# Substitutions in a helical minibinder against an archaeal protein

The target is a dinitrogenase iron-molybdenum cofactor biosynthesis domain-containing protein from Sulfolobales.

Target sequence: MRIAIPVTNGYVEGPGEALKVQIYEVEGQEYKLIEEYENPALKAMAVRGAHMLKSAIDRGVNAVIVAEMGPPGLRLLQNYKIKAYLAEGLDVKTAIEKFIKGELPELIKPTHEEHHHHHHYY

Its site includes helical residues around His51 and Arg75, a loop from Ala44 to Val47, and a histidine-rich tail. The binder has 72 residues and two helices.

Starting design: SAEQRRDLAQDREELRIHKRRLRNAQADLARMRSEGGATPAEIRRVQEMITASKNDILLYIELIIPLERALQ

Predicted structure:
């Protein structure tokens, strides 16, 4: 199965804040990094986390591991029937190992309210 | 549901805002090219705003369509 993780300096972060997105292939107790790319959320003016999540959806992930989740991002994942798991404060290795063991809580509600930041352009 | 209707109204308002931003950015780029005098950095900034606006519009459409179907 494939999973996406927003990562900065080896730590799991929020999908709207991380510098990179990492895609892992997970088989049994083993996992392998198969792609790392710049987080498209960093170039978005709105719904930043949802932009990261859409990029992962387009890469065929079955789940995501995140440090936080806003309402638009969670709605997007639910539309695609993709599950999100919470790994606040964990490094990527620990987060994946806990995911494999079923020890990460599933996110069924957002962790915070929606943030509206608009760049006016006239 | 009431929550779905609120979400749809909010997403439609955001879509309207970002469509206006896209139109304004496209007009600015056309003016810069017609008049000359804009630096390459100024042109790149406007081009980046156009790309970002298009991507935001597409994402709001992804959020809106399932709500419209659910509320039919």
């Amino acid at each position: 199965m494939r999973i996406a993780i927003p990562v900065t300096n080896g730590y799991v972060e929020g999908p709207g804040e991380a510098l990179k997105v990492q895609i892992y292939e997970v088989e049994g107790q083993e996992y392998k990094l198969i792609e790392e790319y710049e987080n498209p959320a960093l170039k978005a003016m709105a719904v930043r986390g949802a932009h990261m999540l859409k990029s992962a959806i387009d890469r065929g992930v079955n789940a995501v591991i995140v440090a936080e989740m806003g309402p638009p991002g969670l709605r997007l994942l639910q539309n695609y029937k993709i599950k999100a798991y919470l790994a606040e404060g964990l490094d990527v290795k620990t987060a994946i190992e806990k995911f494999i063991k079923g020890e990460l809580p599933e996110l069924i509600k957002p962790t915070h309210e929606e943030h509206h930041h608009h760049h006016h352009y006239y | 549901s009431a929550e779905q209707r609120r979400d749809l109204a909010q997403d439609r308002e955001e879509l309207r805002i970002h469509k206006r931003r896209l139109r304004n950015a496209q007009a600015d780029l056309a003016r810069m090219r017609s008049e000359g005098g804009a630096t390459p950095a100024e042109i790149r900034r406007v081009q980046e705003m156009i790309t970002a606006s298009k991507n935001d519009i597409l994402l709001y459409i992804e959020l809106i369509i399932p709500l419209e179907r659910a509320l039919q």

All structures and binding changes here come from computation, with none measured in the lab. Each variant is a set of one or more binder substitutions made on the reference, the best design so far, and compared with it.

## Tyr60Lys

Problem: What happens with Tyr60Lys, in helix 2?

Solution: Predicted affinity is lower, so the starting design remains the reference. The tyrosine rests against target Val47, which lysine only grazes. A flexible, charged side chain may be a poor neighbour for this nonpolar patch.

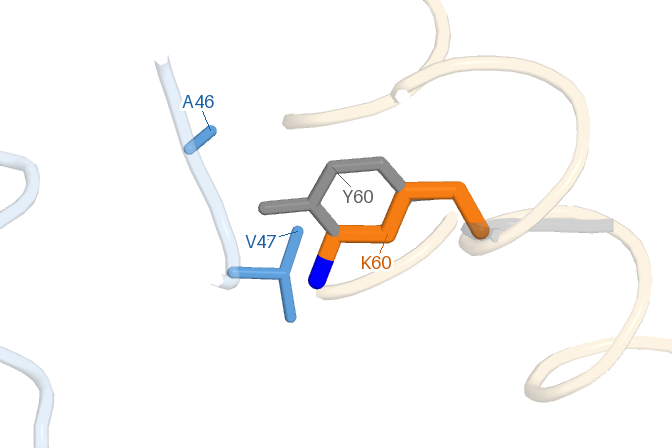
Tyr60Lys beside target Ala46 and Val47, with the old side chain gray, the new one orange and target residues blue. These views use one predicted model apiece and draw its polar contacts as dashes; the description keeps to bonds found in a majority of the models.

## His18Ser

Problem: How does His18Ser, in helix 1, fare?

Solution: It ranks higher and becomes the reference. The histidine only brushes target Ala46, and serine makes no lasting contact. Elsewhere, binder Arg21, Tyr60 and Glu62 gain packing against target Met45, Ala46 and Tyr80, respectively. The smaller residue may let the helices settle closer.

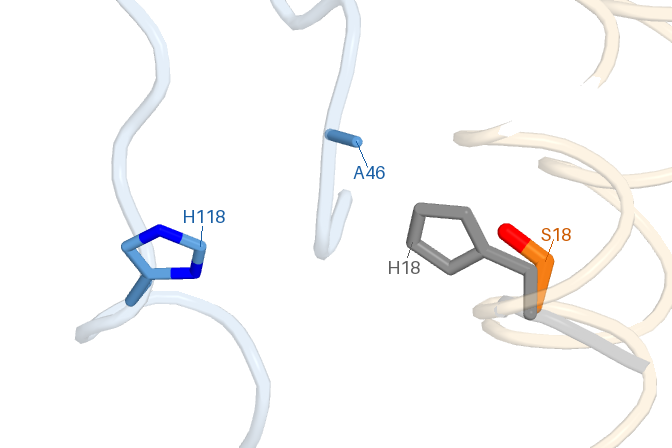
His18Ser with target Ala46 and His118.

## Arg5Ala

Problem: Does Arg5Ala, early in helix 1, matter?

Solution: It is predicted to be tolerated, and the reference stands. Neither side chain engages the target, so this positive charge appears dispensable.

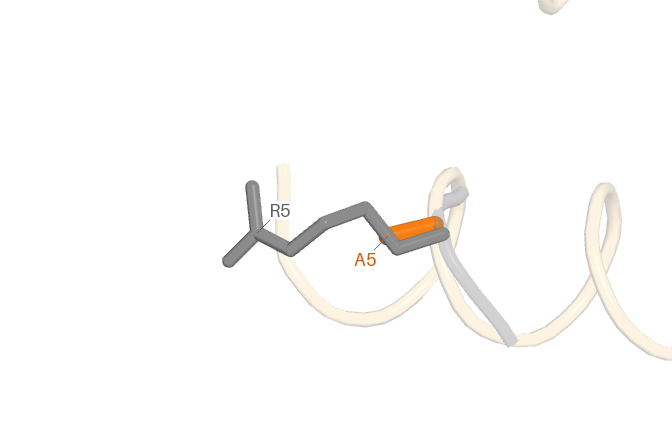
Arg5Ala, with no target residue close enough to draw.

## Leu67Phe

Problem: What follows from Leu67Phe, late in helix 2?

Solution: Predicted binding is greatly reduced. Both residues merely skim target Arg75, but binder Leu63 loses its packing against that arginine, and binder Glu62 its packing against target Tyr80. The rigid ring may disturb its neighbours without adding useful contact.

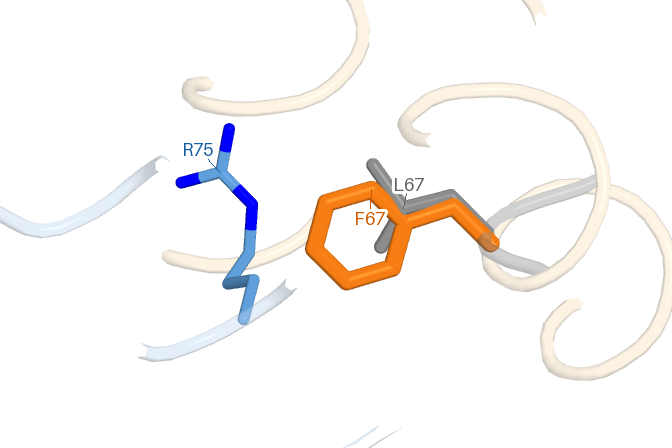
Leu67Phe with target Arg75.

## Asp56Met

Problem: Can helix 2 take Asp56Met?

Solution: It is predicted to be severely damaging. The aspartate lies against target Met45 and hydrogen-bonds to target His51 and the backbone of Ala46. With methionine, the binder cannot be placed reliably. A largely nonpolar side chain presumably leaves those polar partners unsatisfied.

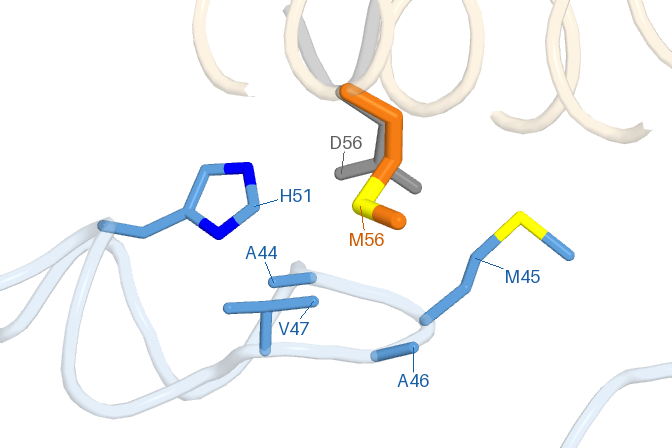
Asp56Met with target Met45, Ala46, Val47 and His51.

## Asp7Tyr/Asp28Glu/Pro40Glu/Thr51Arg

Problem: What is the net effect of Asp7Tyr/Asp28Glu in helix 1 and Pro40Glu/Thr51Arg in helix 2?

Solution: Predicted binding is essentially unchanged, and none is kept. Tyr7 gives up the aspartate's salt bridge to target Arg75 but lies against Arg75 and Pro71. Arg51 brings positive charge near target Lys43, while positions 28 and 40 stay clear of the target. Gains and losses may cancel, or all may be small.

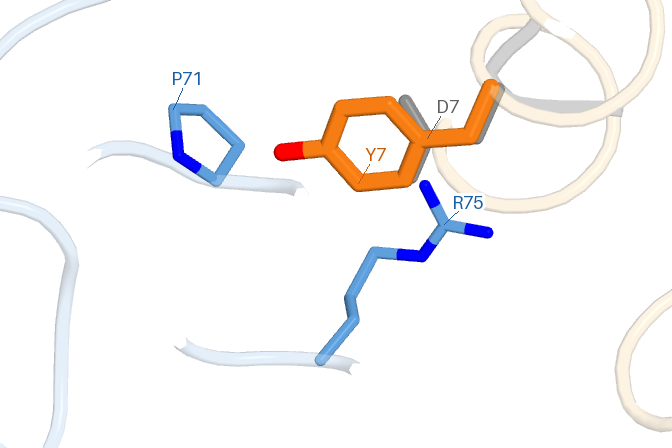
Asp7Tyr with target Pro71 and Arg75.

## Pro40Glu

Problem: What does Pro40Glu do alone?

Solution: The variant ranks about level with the reference, which stays. Neither residue reaches the target, and the start of helix 2 seems to accept either.

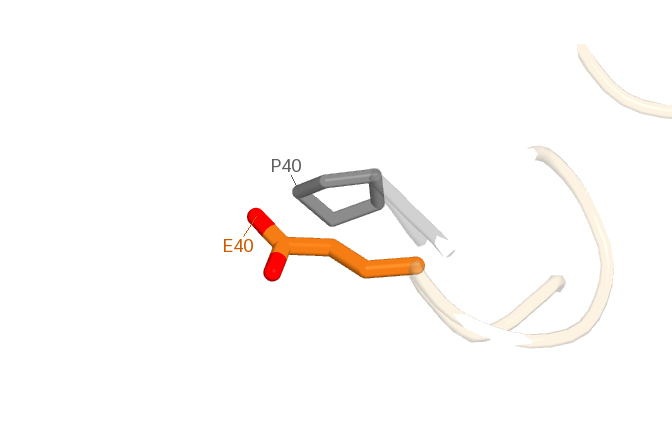
Pro40Glu, with no target residue near enough to show.

## Arg21Ile/Asn55Tyr/Tyr60Phe/Glu62Phe

Problem: How does Arg21Ile in helix 1 fare alongside Asn55Tyr/Tyr60Phe/Glu62Phe in helix 2?

Solution: Predicted affinity is much lower. Phe62 meets target Lys54, Leu76 and Tyr80, but lacks the glutamate's salt bridge to Lys54 and hydrogen bond to Tyr80. Ile21 keeps target Tyr121 and loses Met45, Tyr55 reaches target Lys43, and Phe60 preserves the tyrosine's contacts. Binder Leu59 and Leu63 also lose some packing. The missing polar bonds are a plausible cause, though no substitution is isolated.

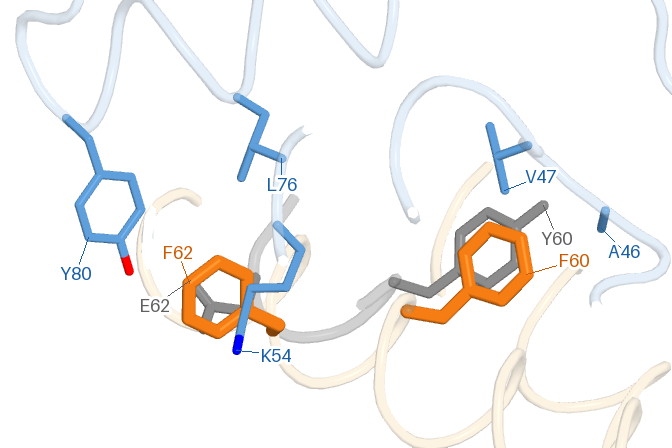
Glu62Phe and Tyr60Phe with target Ala46, Val47, Lys54, Leu76 and Tyr80.

## Gln10Asn/Glu13Arg/Ile17His/Tyr60Asn

Problem: What about Gln10Asn/Glu13Arg/Ile17His in helix 1, with Tyr60Asn in helix 2?

Solution: Predicted binding is improved, and all four enter the reference. Asn10 and Arg13 make no lasting target contact, and His17 just brushes target His119. Asn60 gives up the tyrosine's packing against target Ala46 and Val47. Meanwhile, binder Asp56 gains packing against Ala46 and a hydrogen bond to the backbone of target Met45, and binder Arg21 reaches target Tyr122.

A better-seated Asp56 may explain the gain, but the credit belongs to the group. Position 60 apparently can do without a ring, so the earlier lysine may have suffered from its charge or length.

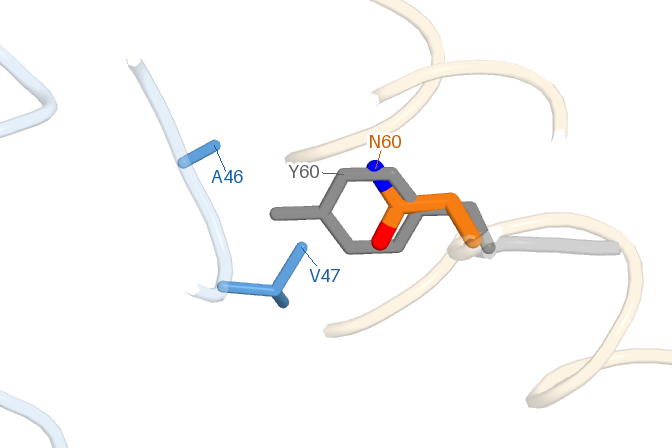
Tyr60Asn with target Ala46 and Val47.

## Asp56Gln

Problem: How does Asp56Gln compare?

Solution: It ranks far lower. Glutamine keeps the hydrogen bonds to target His51 and the Ala46 backbone, but loses both the backbone bond and the packing at Met45. Binder Leu59 also parts from target Lys54. Taken with the methionine variant, this suggests that the loop favors a short carboxylate, able to accept hydrogen bonds at both oxygens.

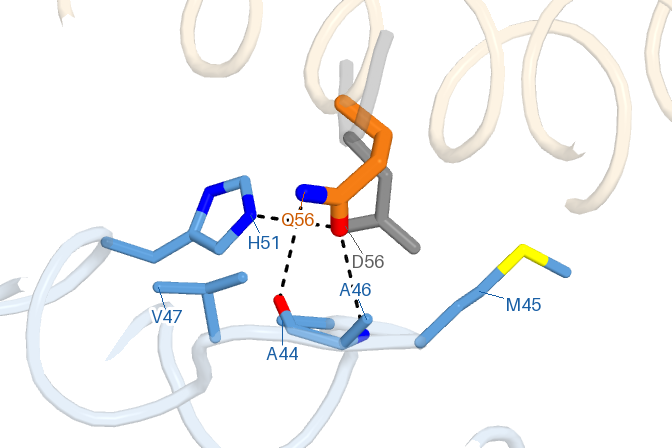
Asp56Gln with target Met45, Ala46, Val47 and His51.

## Asp7Tyr/Ala25Thr/Met49Leu/Pro66Gln

Problem: Where does Asp7Tyr/Ala25Thr in helix 1, plus Met49Leu/Pro66Gln in helix 2, leave the design?

Solution: Predicted affinity is lower. Tyr7 again trades the salt bridge to target Arg75 for packing, now adding a hydrogen bond to target Glu113. Leu49 loses the methionine's contact with target Tyr122, Gln66 keeps target Asn79, and Thr25 stays out of contact. Binder Leu59 and Glu62 both lose packing against target Lys54. Since Asp7Tyr also appears in a neutral variant, it is hard to blame it alone.

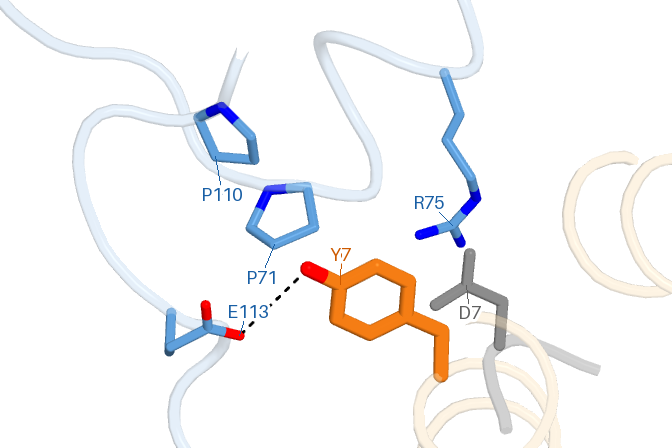
Asp7Tyr with target Pro71, Arg75, Pro110 and Glu113.

## Leu67Met

Problem: What does Leu67Met do in helix 2?

Solution: It is predicted to be damaging. Methionine lies more fully against target Arg75 than leucine does, so the contacts do not explain the loss. As phenylalanine also ranks lower, leucine's shape may simply suit this end of the helix.

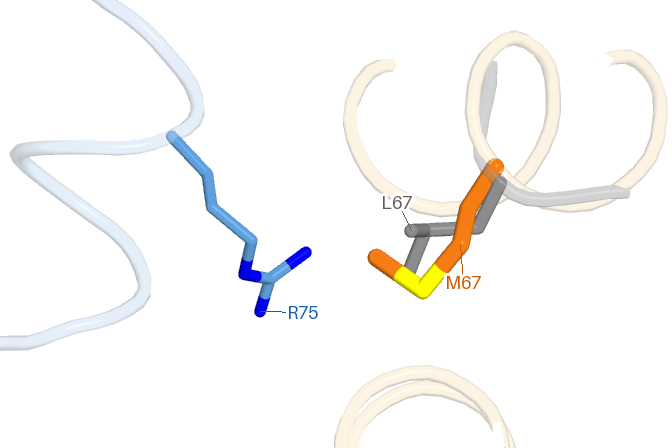
Leu67Met with target Arg75.

## Leu59Tyr

Problem: What results from Leu59Tyr, in helix 2?

Solution: Predicted binding is sharply reduced. The leucine nestles among target Val47, Ala50, His51 and Lys54, whereas the tyrosine variant has no trustworthy modelled arrangement. This hollow is probably too tight for the ring and its hydroxyl.

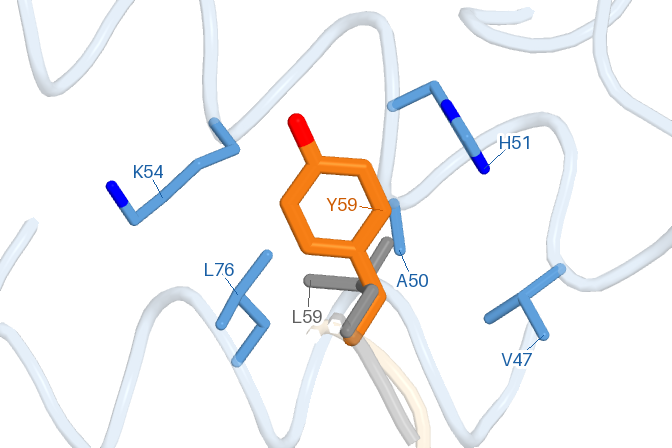
Leu59Tyr with target Val47, Ala50, His51, Lys54 and Leu76.

## Asp11Ser/Glu14Ile/Asp28Asn/Ala52Val

Problem: How does Asp11Ser/Glu14Ile/Asp28Asn in helix 1 combine with Ala52Val in helix 2?

Solution: The variant ranks much lower. Ser11 loses the salt bridge to target Arg75. Ile14 removes a negative charge near target Glu114 but hardly reaches Ala46 and Val47, and Asn28 makes no contact. Val52 extends the alanine's contact with target Met45 to Lys43 and Ala44, while binder Leu63 loses target Pro72. The lost salt bridge or crowding at the loop could be responsible.

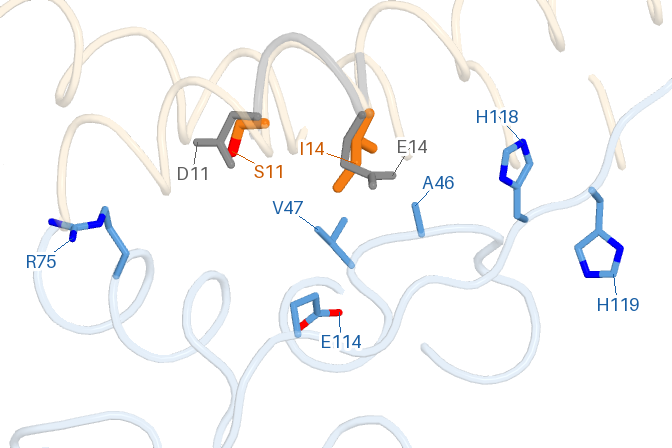
Glu14Ile and Asp11Ser with target Ala46, Val47, Arg75 and Glu114.

## Ser53Thr

Problem: Does Ser53Thr, in helix 2, make a difference?

Solution: It is predicted to be advantageous and joins the reference. Both residues only graze target Met45, and some packing against target Tyr122 and Lys54 disappears elsewhere. The added methyl group may subtly adjust the local fit, but the contacts do not account for the gain.

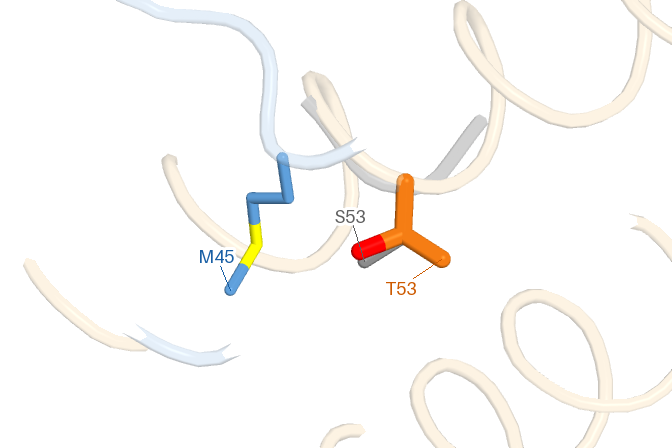
Ser53Thr with target Met45.

## Arg20Phe/Arg21His/Leu59Asn/Leu67Ile

Problem: What comes of Arg20Phe/Arg21His in helix 1 with Leu59Asn/Leu67Ile in helix 2?

Solution: Predicted affinity is far lower, and the complex cannot be modelled with confidence. In the reference, Arg20 skims target Tyr121, Arg21 rests on target Met45 and Tyr121, Leu59 fills its hollow, and Leu67 meets target Arg75. Putting polar asparagine into that hollow is a likely cost, although the effects cannot be separated.

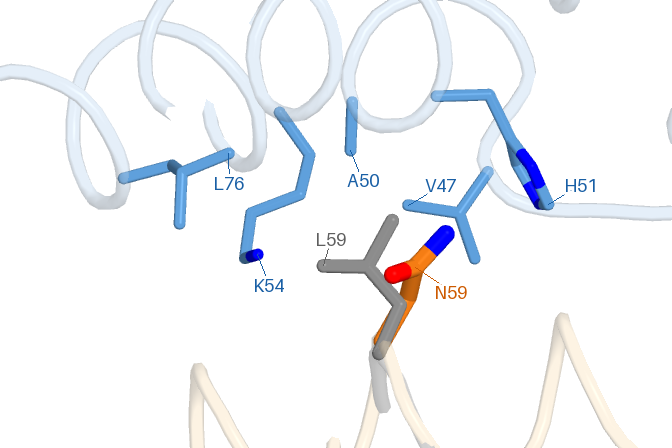
Leu59Asn with target Val47, Ala50, His51, Lys54 and Leu76.

## Ile65Glu

Problem: How does helix 2 respond to Ile65Glu?

Solution: Predicted binding is about unchanged, and the reference holds. Neither residue engages the target, which probably explains why a charge can replace a hydrophobic group here.

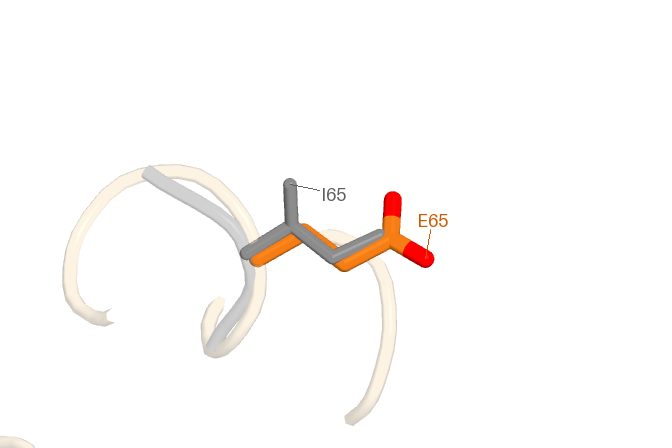
Ile65Glu, with no target residue within drawing range.

## Lys19Glu

Problem: What does Lys19Glu, a charge reversal in helix 1, bring?

Solution: It is predicted to be tolerated but is not kept. Neither side chain makes lasting contact with the target, so the sign of the charge seems to matter little.

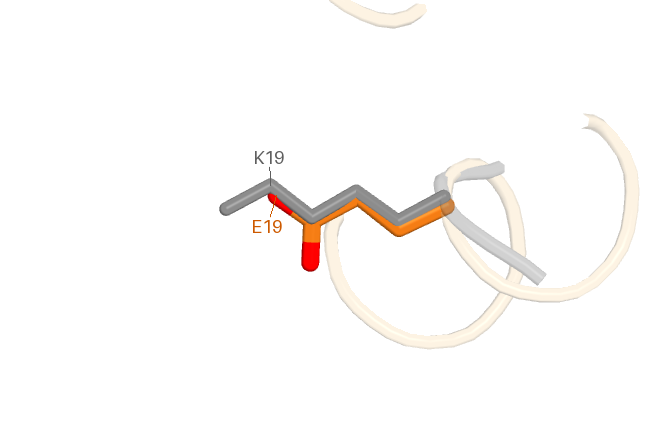
Lys19Glu, with no target residue close enough to appear.

## What the target wants

The best design carries Gln10Asn/Glu13Arg/Ile17His/His18Ser/Ser53Thr/Tyr60Asn. It ranks far higher than the starting design, and its interface is predicted with confidence.

Final design: SAEQRRDLANDRRELRHSKRRLRNAQADLARMRSEGGATPAEIRRVQEMITATKNDILLNIELIIPLERALQ

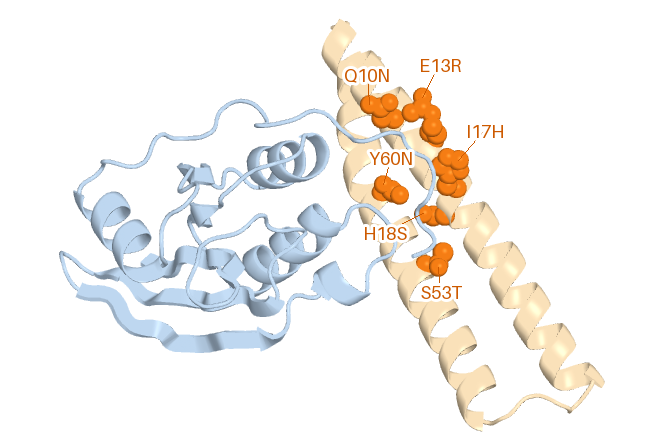
The whole final complex, with the target pale blue, the binder pale orange and side chains that differ from the start as orange spheres.

The predictions favor an interface carried by binder helix 2. The clearest preferences are a short carboxylate at 56, bonding to target His51 and the Met45 and Ala46 backbone, and a leucine at 59, fitted among target Val47, Ala50, His51 and Lys54. Leucine is also preferred at 67, beside target Arg75. Binder Leu63 covers target Pro72 and Leu76, and Pro66 meets target Asn79, though neither is tested alone.

Charged residues complete the modelled interface: binder Glu62 bonds to target Lys54 and Tyr80, binder Asp7 and Asp11 pair with target Arg75, and binder Arg21 lies against target Met45 and Tyr121. Variants that replace Asp11, Arg21 or Glu62 rank far lower, but always with other substitutions present.

Around this core, the predictions favor serine at 18, threonine at 53 and, as part of a group, asparagine at 60. Positions 5, 19, 40 and 65 accept the substitutions tried. They disfavor longer, neutral residues at 56, tyrosine at 59, lysine at 60, and phenylalanine or methionine at 67. On this surface, added bulk or extra contact does not by itself raise predicted affinity.